# Minibinder design review: EcoKI HsdS

The target was the EcoKI restriction-modification system protein HsdS.

Target sequence: MKVTLDEVAVIKAGHPFRGSIKESEQGNGYVIQTRDQNADGQIYWEKLTLTDVVGRKDPDWLVENDIIFTARGARNLASVMPDISKPIVCSPHYFQIRVNSANLLPEFLGWQLNQVEAQRYFQQSAEGSAQVSIRRNVLDKTPITIPPLETQYQVLNIVKNEQRQRQIYQKLIELKRLELDAITQSILKESTN

Starting binder: SIIRRYNQKQLKFLEKLLKFFARQVEELLRRISSGGSSHNEYGDSDSDDDSDDEVNEIIEIMLKIMRLLLEEIRELRRQL

All structures and binding changes described here were predicted by a computational model, not observed experimentally.

## The second helix and the Y169 patch

Round 1 made L17I+E54Q+I61T in the binder. L17, on the first helix, had grazed target Y169 and L172; on the second, E54 had grazed target A182 and I61 had packed against L175. Predicted affinity increased, and this became the working design. Q54 packed against target A182 and hydrogen-bonded to Q185, while T61 kept the L175 contact and I17 stayed peripheral. The neutral amide may have suited this partly acidic stretch, though its contribution was not isolated.

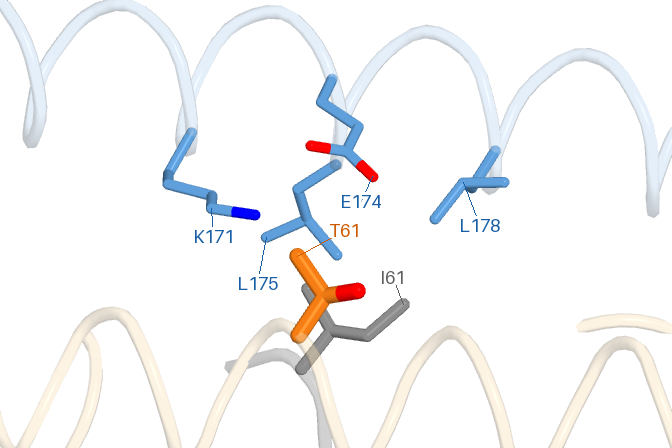
I61T beside target K171, E174, L175 and L178, with the old side chain gray, the new orange and target residues blue. These views use one predicted model apiece and draw its polar contacts as dashes; only those that persist from model to model count as bonds in the text.

Round 2 tried Q10D+K19R+S47D. Q10 had brushed target Q165 and Y169; the other two had no steady partners. The variant ranked far worse and could not be placed reliably on the target. Aspartate, a weak helix former, may have unsettled the first helix.

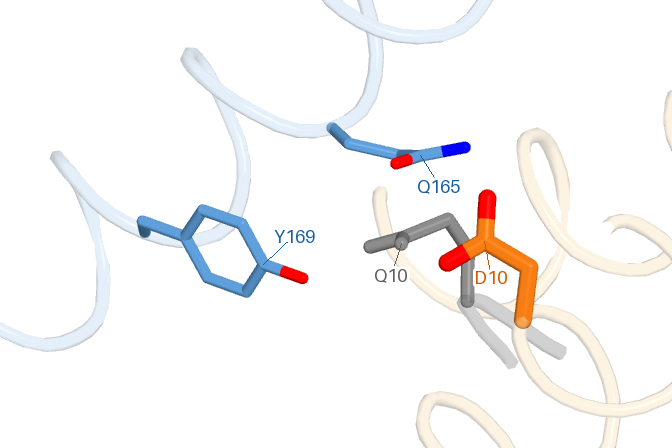
Q10D overlaid on the earlier pose, near target Q165 and Y169.

Round 3 introduced F13L+G43I+E72H. F13 had rested on target Y169, and loop residue G43 had no regular contact. E72 had packed against target R164, Q165 and I168, with a salt bridge to R164 and a hydrogen bond to Q165. Predicted affinity decreased sharply, and no dependable binding mode emerged. Losing both an aromatic ring and a charge pair was a plausible cause.

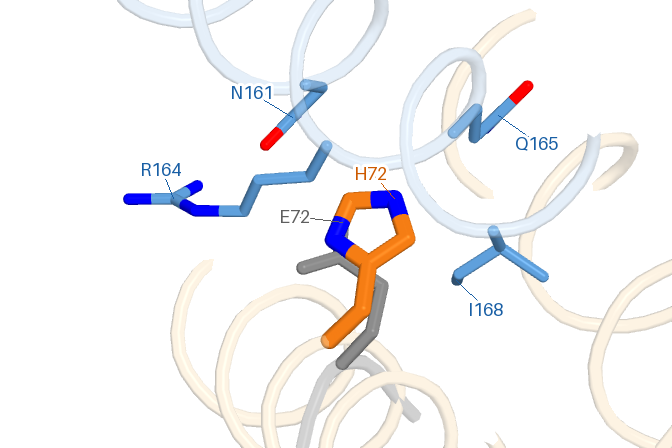
E72H among target N161, R164, Q165 and I168.

In round 4, Q10M+L14N+Q79F replaced peripheral Q10, L14 against target Q165 and Y169, and Q79, which had hydrogen-bonded to target N157 and N161. The result was a poorer predicted binder. M10 packed against target Q165, N14 hydrogen-bonded to it and F79 lay against N157, but binder E72 lost its Q165 bond. The new contacts apparently did not repay the lost leucine packing and hydrogen bonds.

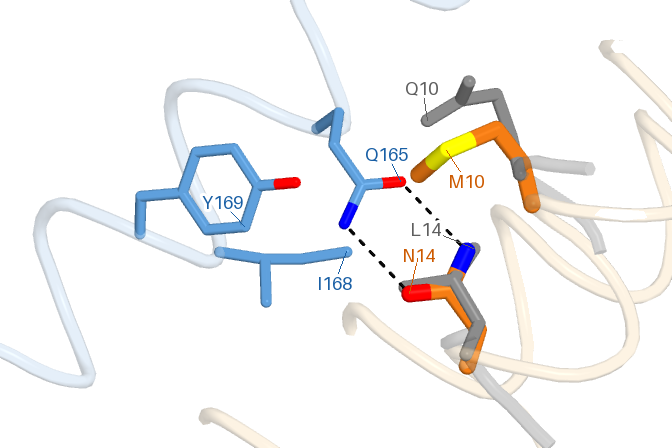
L14N and Q10M near target Q165, I168 and Y169.

## The hydrophobic center and R164

Round 5 combined F21L+I65W+L68V. F21 had covered target L172 and L175, I65 those leucines plus K171, and L68 target I168. It ranked far worse. L21 kept only target L172, W65 met I168 and K171, and V68 stayed on I168. With positions 21 and 65 both off target L175, the hydrophobic center probably fitted less closely.

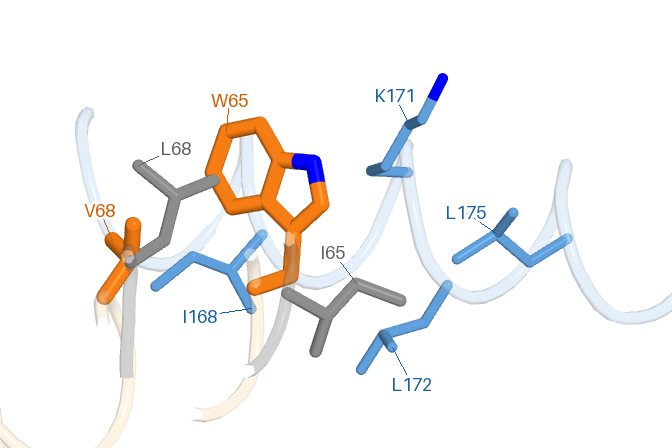
I65W and L68V against target I168, K171, L172 and L175.

Round 6, Y42K+G43L+E72Y, changed two loop residues lacking steady contacts and the salt-bridge partner of target R164. A large decrease in predicted affinity followed. Y72 packed against target N161, R164 and Q165 and retained the Q165 hydrogen bond, but the salt bridge vanished, as did packing by binder F13 and L14. The bulky ring may have displaced the first helix.

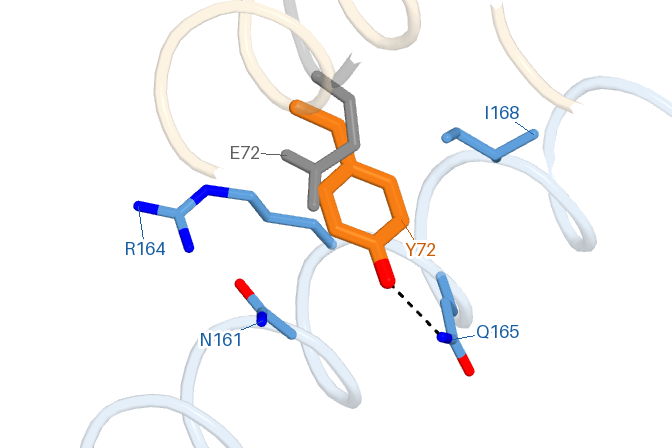
E72Y beside target N161, R164, Q165 and I168.

Round 7 tested Q10N+F21P+E75D. Q10 had been marginal, F21 had lain on target L172 and L175, and E75 had grazed target R164. This was a far poorer predicted binder, with no trustworthy placement. Proline likely disrupted the first helix while removing a central ring.

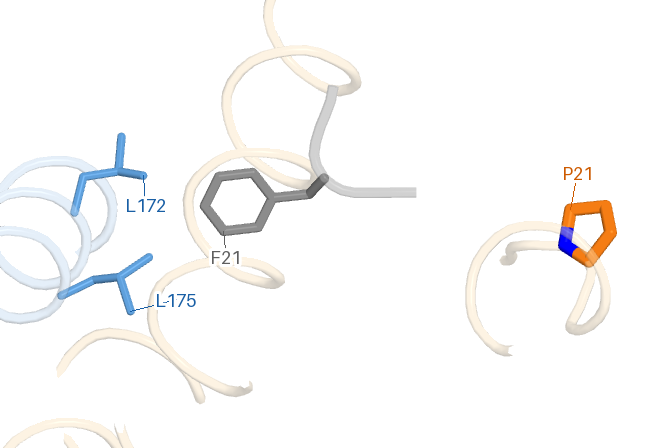
F21P overlaid on the earlier pose, facing target L172 and L175.

Round 8 brought E57A+L69V+E72N. E57 had touched target L178 near the like-charged E174, L69 had met target I168, and E72 had bonded to target R164 and Q165. The design ranked worse. A57 hardly reached target L178, V69 kept I168, and N72 touched R164 and I168 but made neither polar bond. Binder L14 also lost its packing. These losses presumably outweighed any relief from charge repulsion.

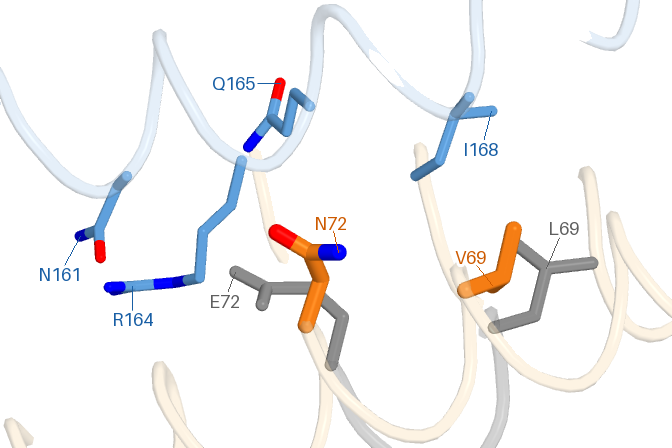
E72N and L69V near target N161, R164, Q165 and I168.

## Along the target helix toward E179 and Q185

Round 9 made Q10D+I58M+E75Q. I58 had packed against target L178 and E179, whereas Q10 and E75 had made only glancing contacts. Predicted affinity decreased greatly, and the modelled complex was uncertain. Q10D had also appeared in round 2, which cast suspicion on it without clearing the other replacements.

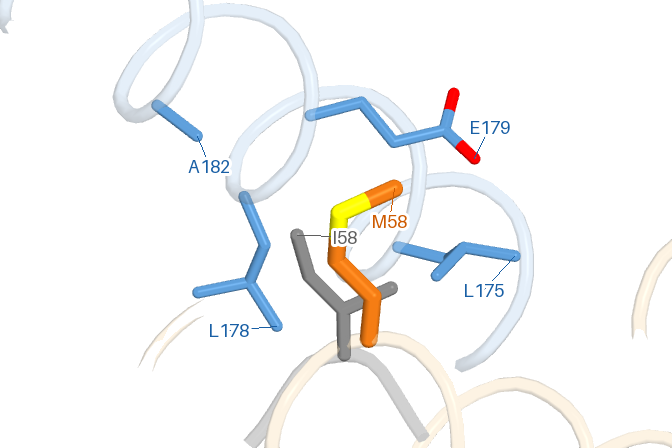
I58M overlaid on the earlier pose, among target L175, L178, E179 and A182.

Round 10 tried Q54G+E75P+L76F. Q54 had engaged target A182 and Q185, E75 had skimmed R164, and L76 had rested on N161. It ranked far worse, without a convincing docked arrangement. Glycine and proline could both have destabilized the second helix.

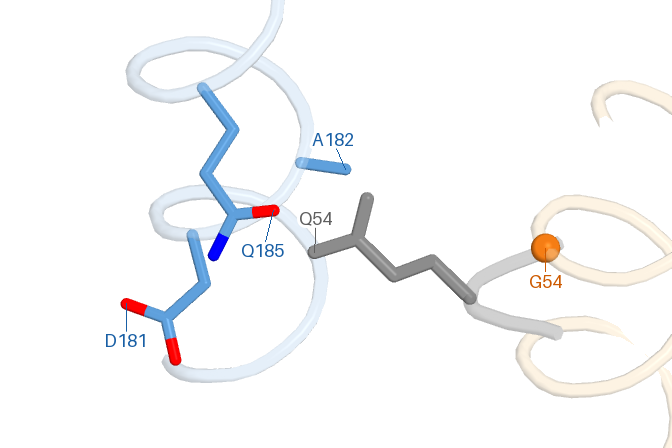
Q54G overlaid on the earlier pose, near target D181, A182 and Q185.

Round 11 introduced Q24Y+S47D+L68M. Of the old residues, only L68 had a steady partner, target I168. The variant was a better predicted binder and became the working design. Y24 hydrogen-bonded to target E179, M68 spanned target Q167, I168 and K171, and D47 remained unengaged. The reach of tyrosine and flexible methionine probably helped, though their effects could not be separated.

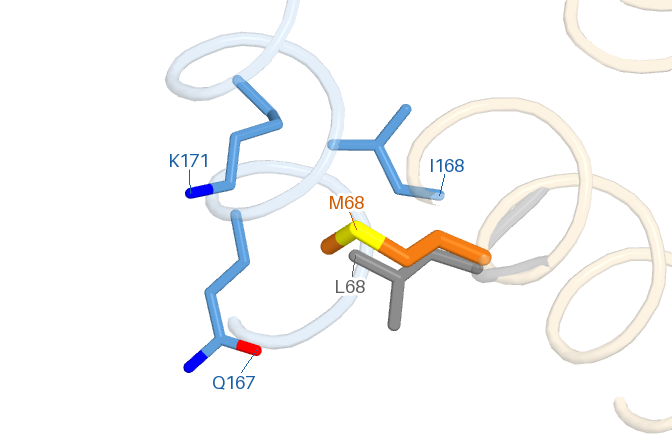
L68M against target Q167, I168 and K171.

## The interface edges

Round 12 applied N7Y+L69V+L76I. N7 had brushed target N157, I158 and N161, while L69 and L76 had packed against target I168 and N161, respectively. Predicted affinity decreased. Y7 settled on target I158 and V69 kept I168, but I76 only grazed N161 and Q165, and binder L14 left target Y169. Two beta-branched residues may have fitted the helix less well than leucines.

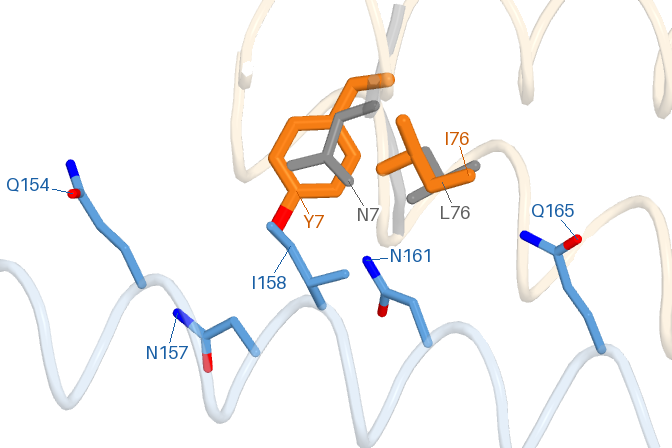
N7Y and L76I near target Q154, N157, I158, N161 and Q165.

Round 13 tested S51T+E57Q+E75D. S51 had hydrogen-bonded to target K189, E57 had lain on target L178 near E174, and E75 had grazed R164. The variant ranked worse. Q57 kept the packing without the repulsion and D75 remained marginal, but T51 lost the K189 bond, and binder E72 lost its bond to target Q165. Those hydrogen bonds may have mattered more than the charge conflict.

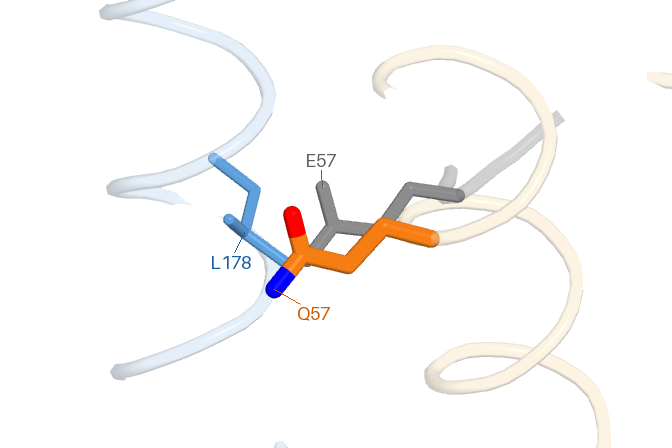
E57Q beside target L178.

## Around target I168, Y169 and K171

Round 14 combined L14E+Q54L+K64Y. L14 had packed against target Q165 and Y169, Q54 had engaged A182 and Q185, and K64 had touched target K171 despite their like charges. It was a far poorer predicted binder whose position remained unresolved. Charging a packing position and removing a hydrogen-bonding amide were both plausible costs.

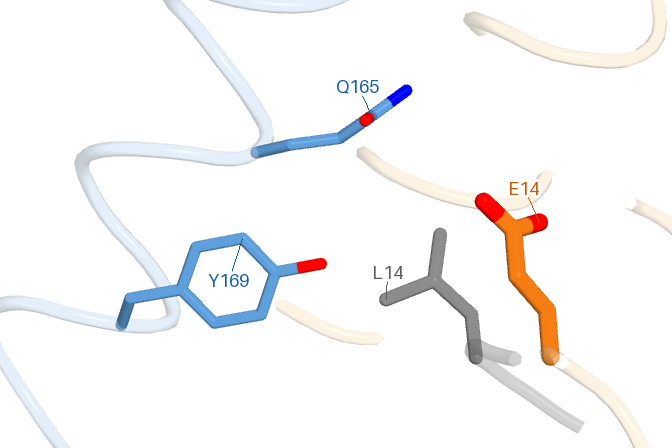
L14E overlaid on the earlier pose, near target Q165 and Y169.

Round 15, F13W+L14E+E75D, replaced both residues resting on target Y169, along with peripheral E75. Predicted affinity decreased steeply, leaving no reliable contacts to inspect. The recurrence of L14E suggested that this patch disfavored a carboxylate, although the other replacements could have contributed.

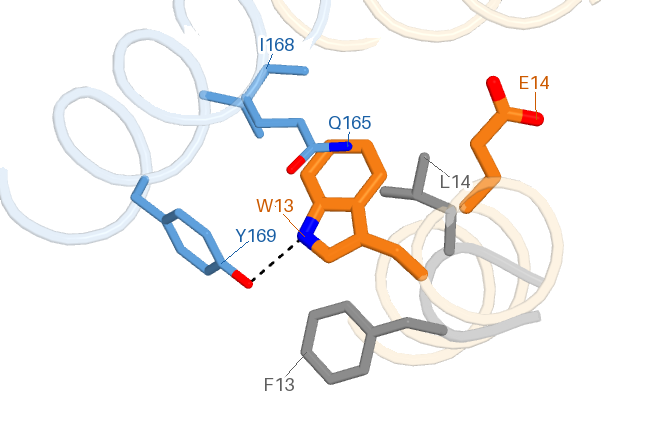
F13W and L14E beside target Q165, I168 and Y169.

Round 16 made K64L+I65M+L69K. K64 had touched target K171, I65 had covered K171, L172 and L175, and L69 had met I168. The design ranked far worse, and no credible complex formed in the model. Lysine facing the hydrophobic target I168 was a likely liability.

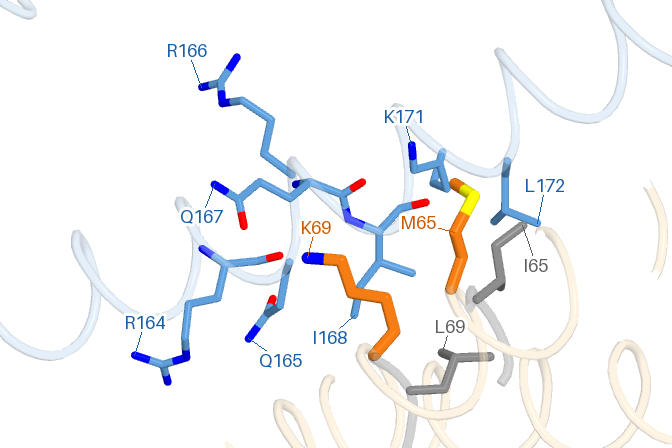
I65M and L69K overlaid on the earlier pose, near target Q165, I168, K171 and L172.

## The whole interface

The best design came from round 11 and carried L17I+Q24Y+S47D+E54Q+I61T+L68M. It ranked far better than the start, with a confidently predicted interface.

Final binder: SIIRRYNQKQLKFLEKILKFFARYVEELLRRISSGGSSHNEYGDSDDDDDSDDQVNEIIETMLKIMRMLLEEIRELRRQL

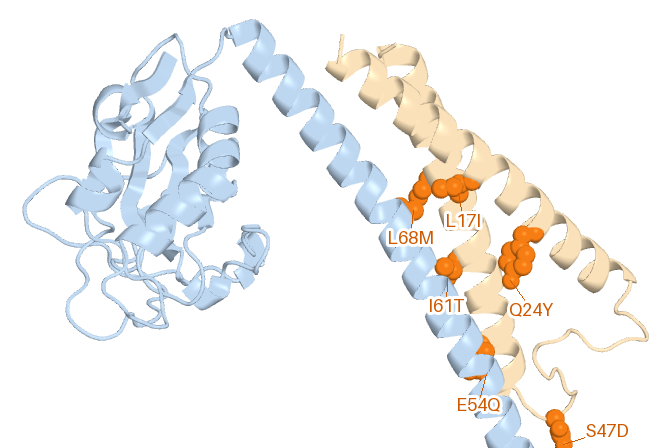
The final complex, with the target pale blue, the binder pale orange and side chains differing from the start as orange spheres.

The predictions favored hydrophobic side chains along the target's I168, Y169, L172, L175 and L178: rings at binder F13 and F21, and aliphatic chains at L14, I58, M62, I65, M68 and L69. Binder L76 extended the packing to target N161, and position 61 tolerated threonine.

Around that center they favored polar partners: an acid at binder 72 for target R164 and Q165, Q79 for target N157 and N161, Y24 for E179, Q54 for Q185, and binder D48 and S51 for K189.

Designs ranked worse when they replaced binder E72, charged positions 14 or 69, shrank F21, or put aspartate at 10 or proline in a helix. Because replacements always came in groups, these preferences remained inferences about individual positions.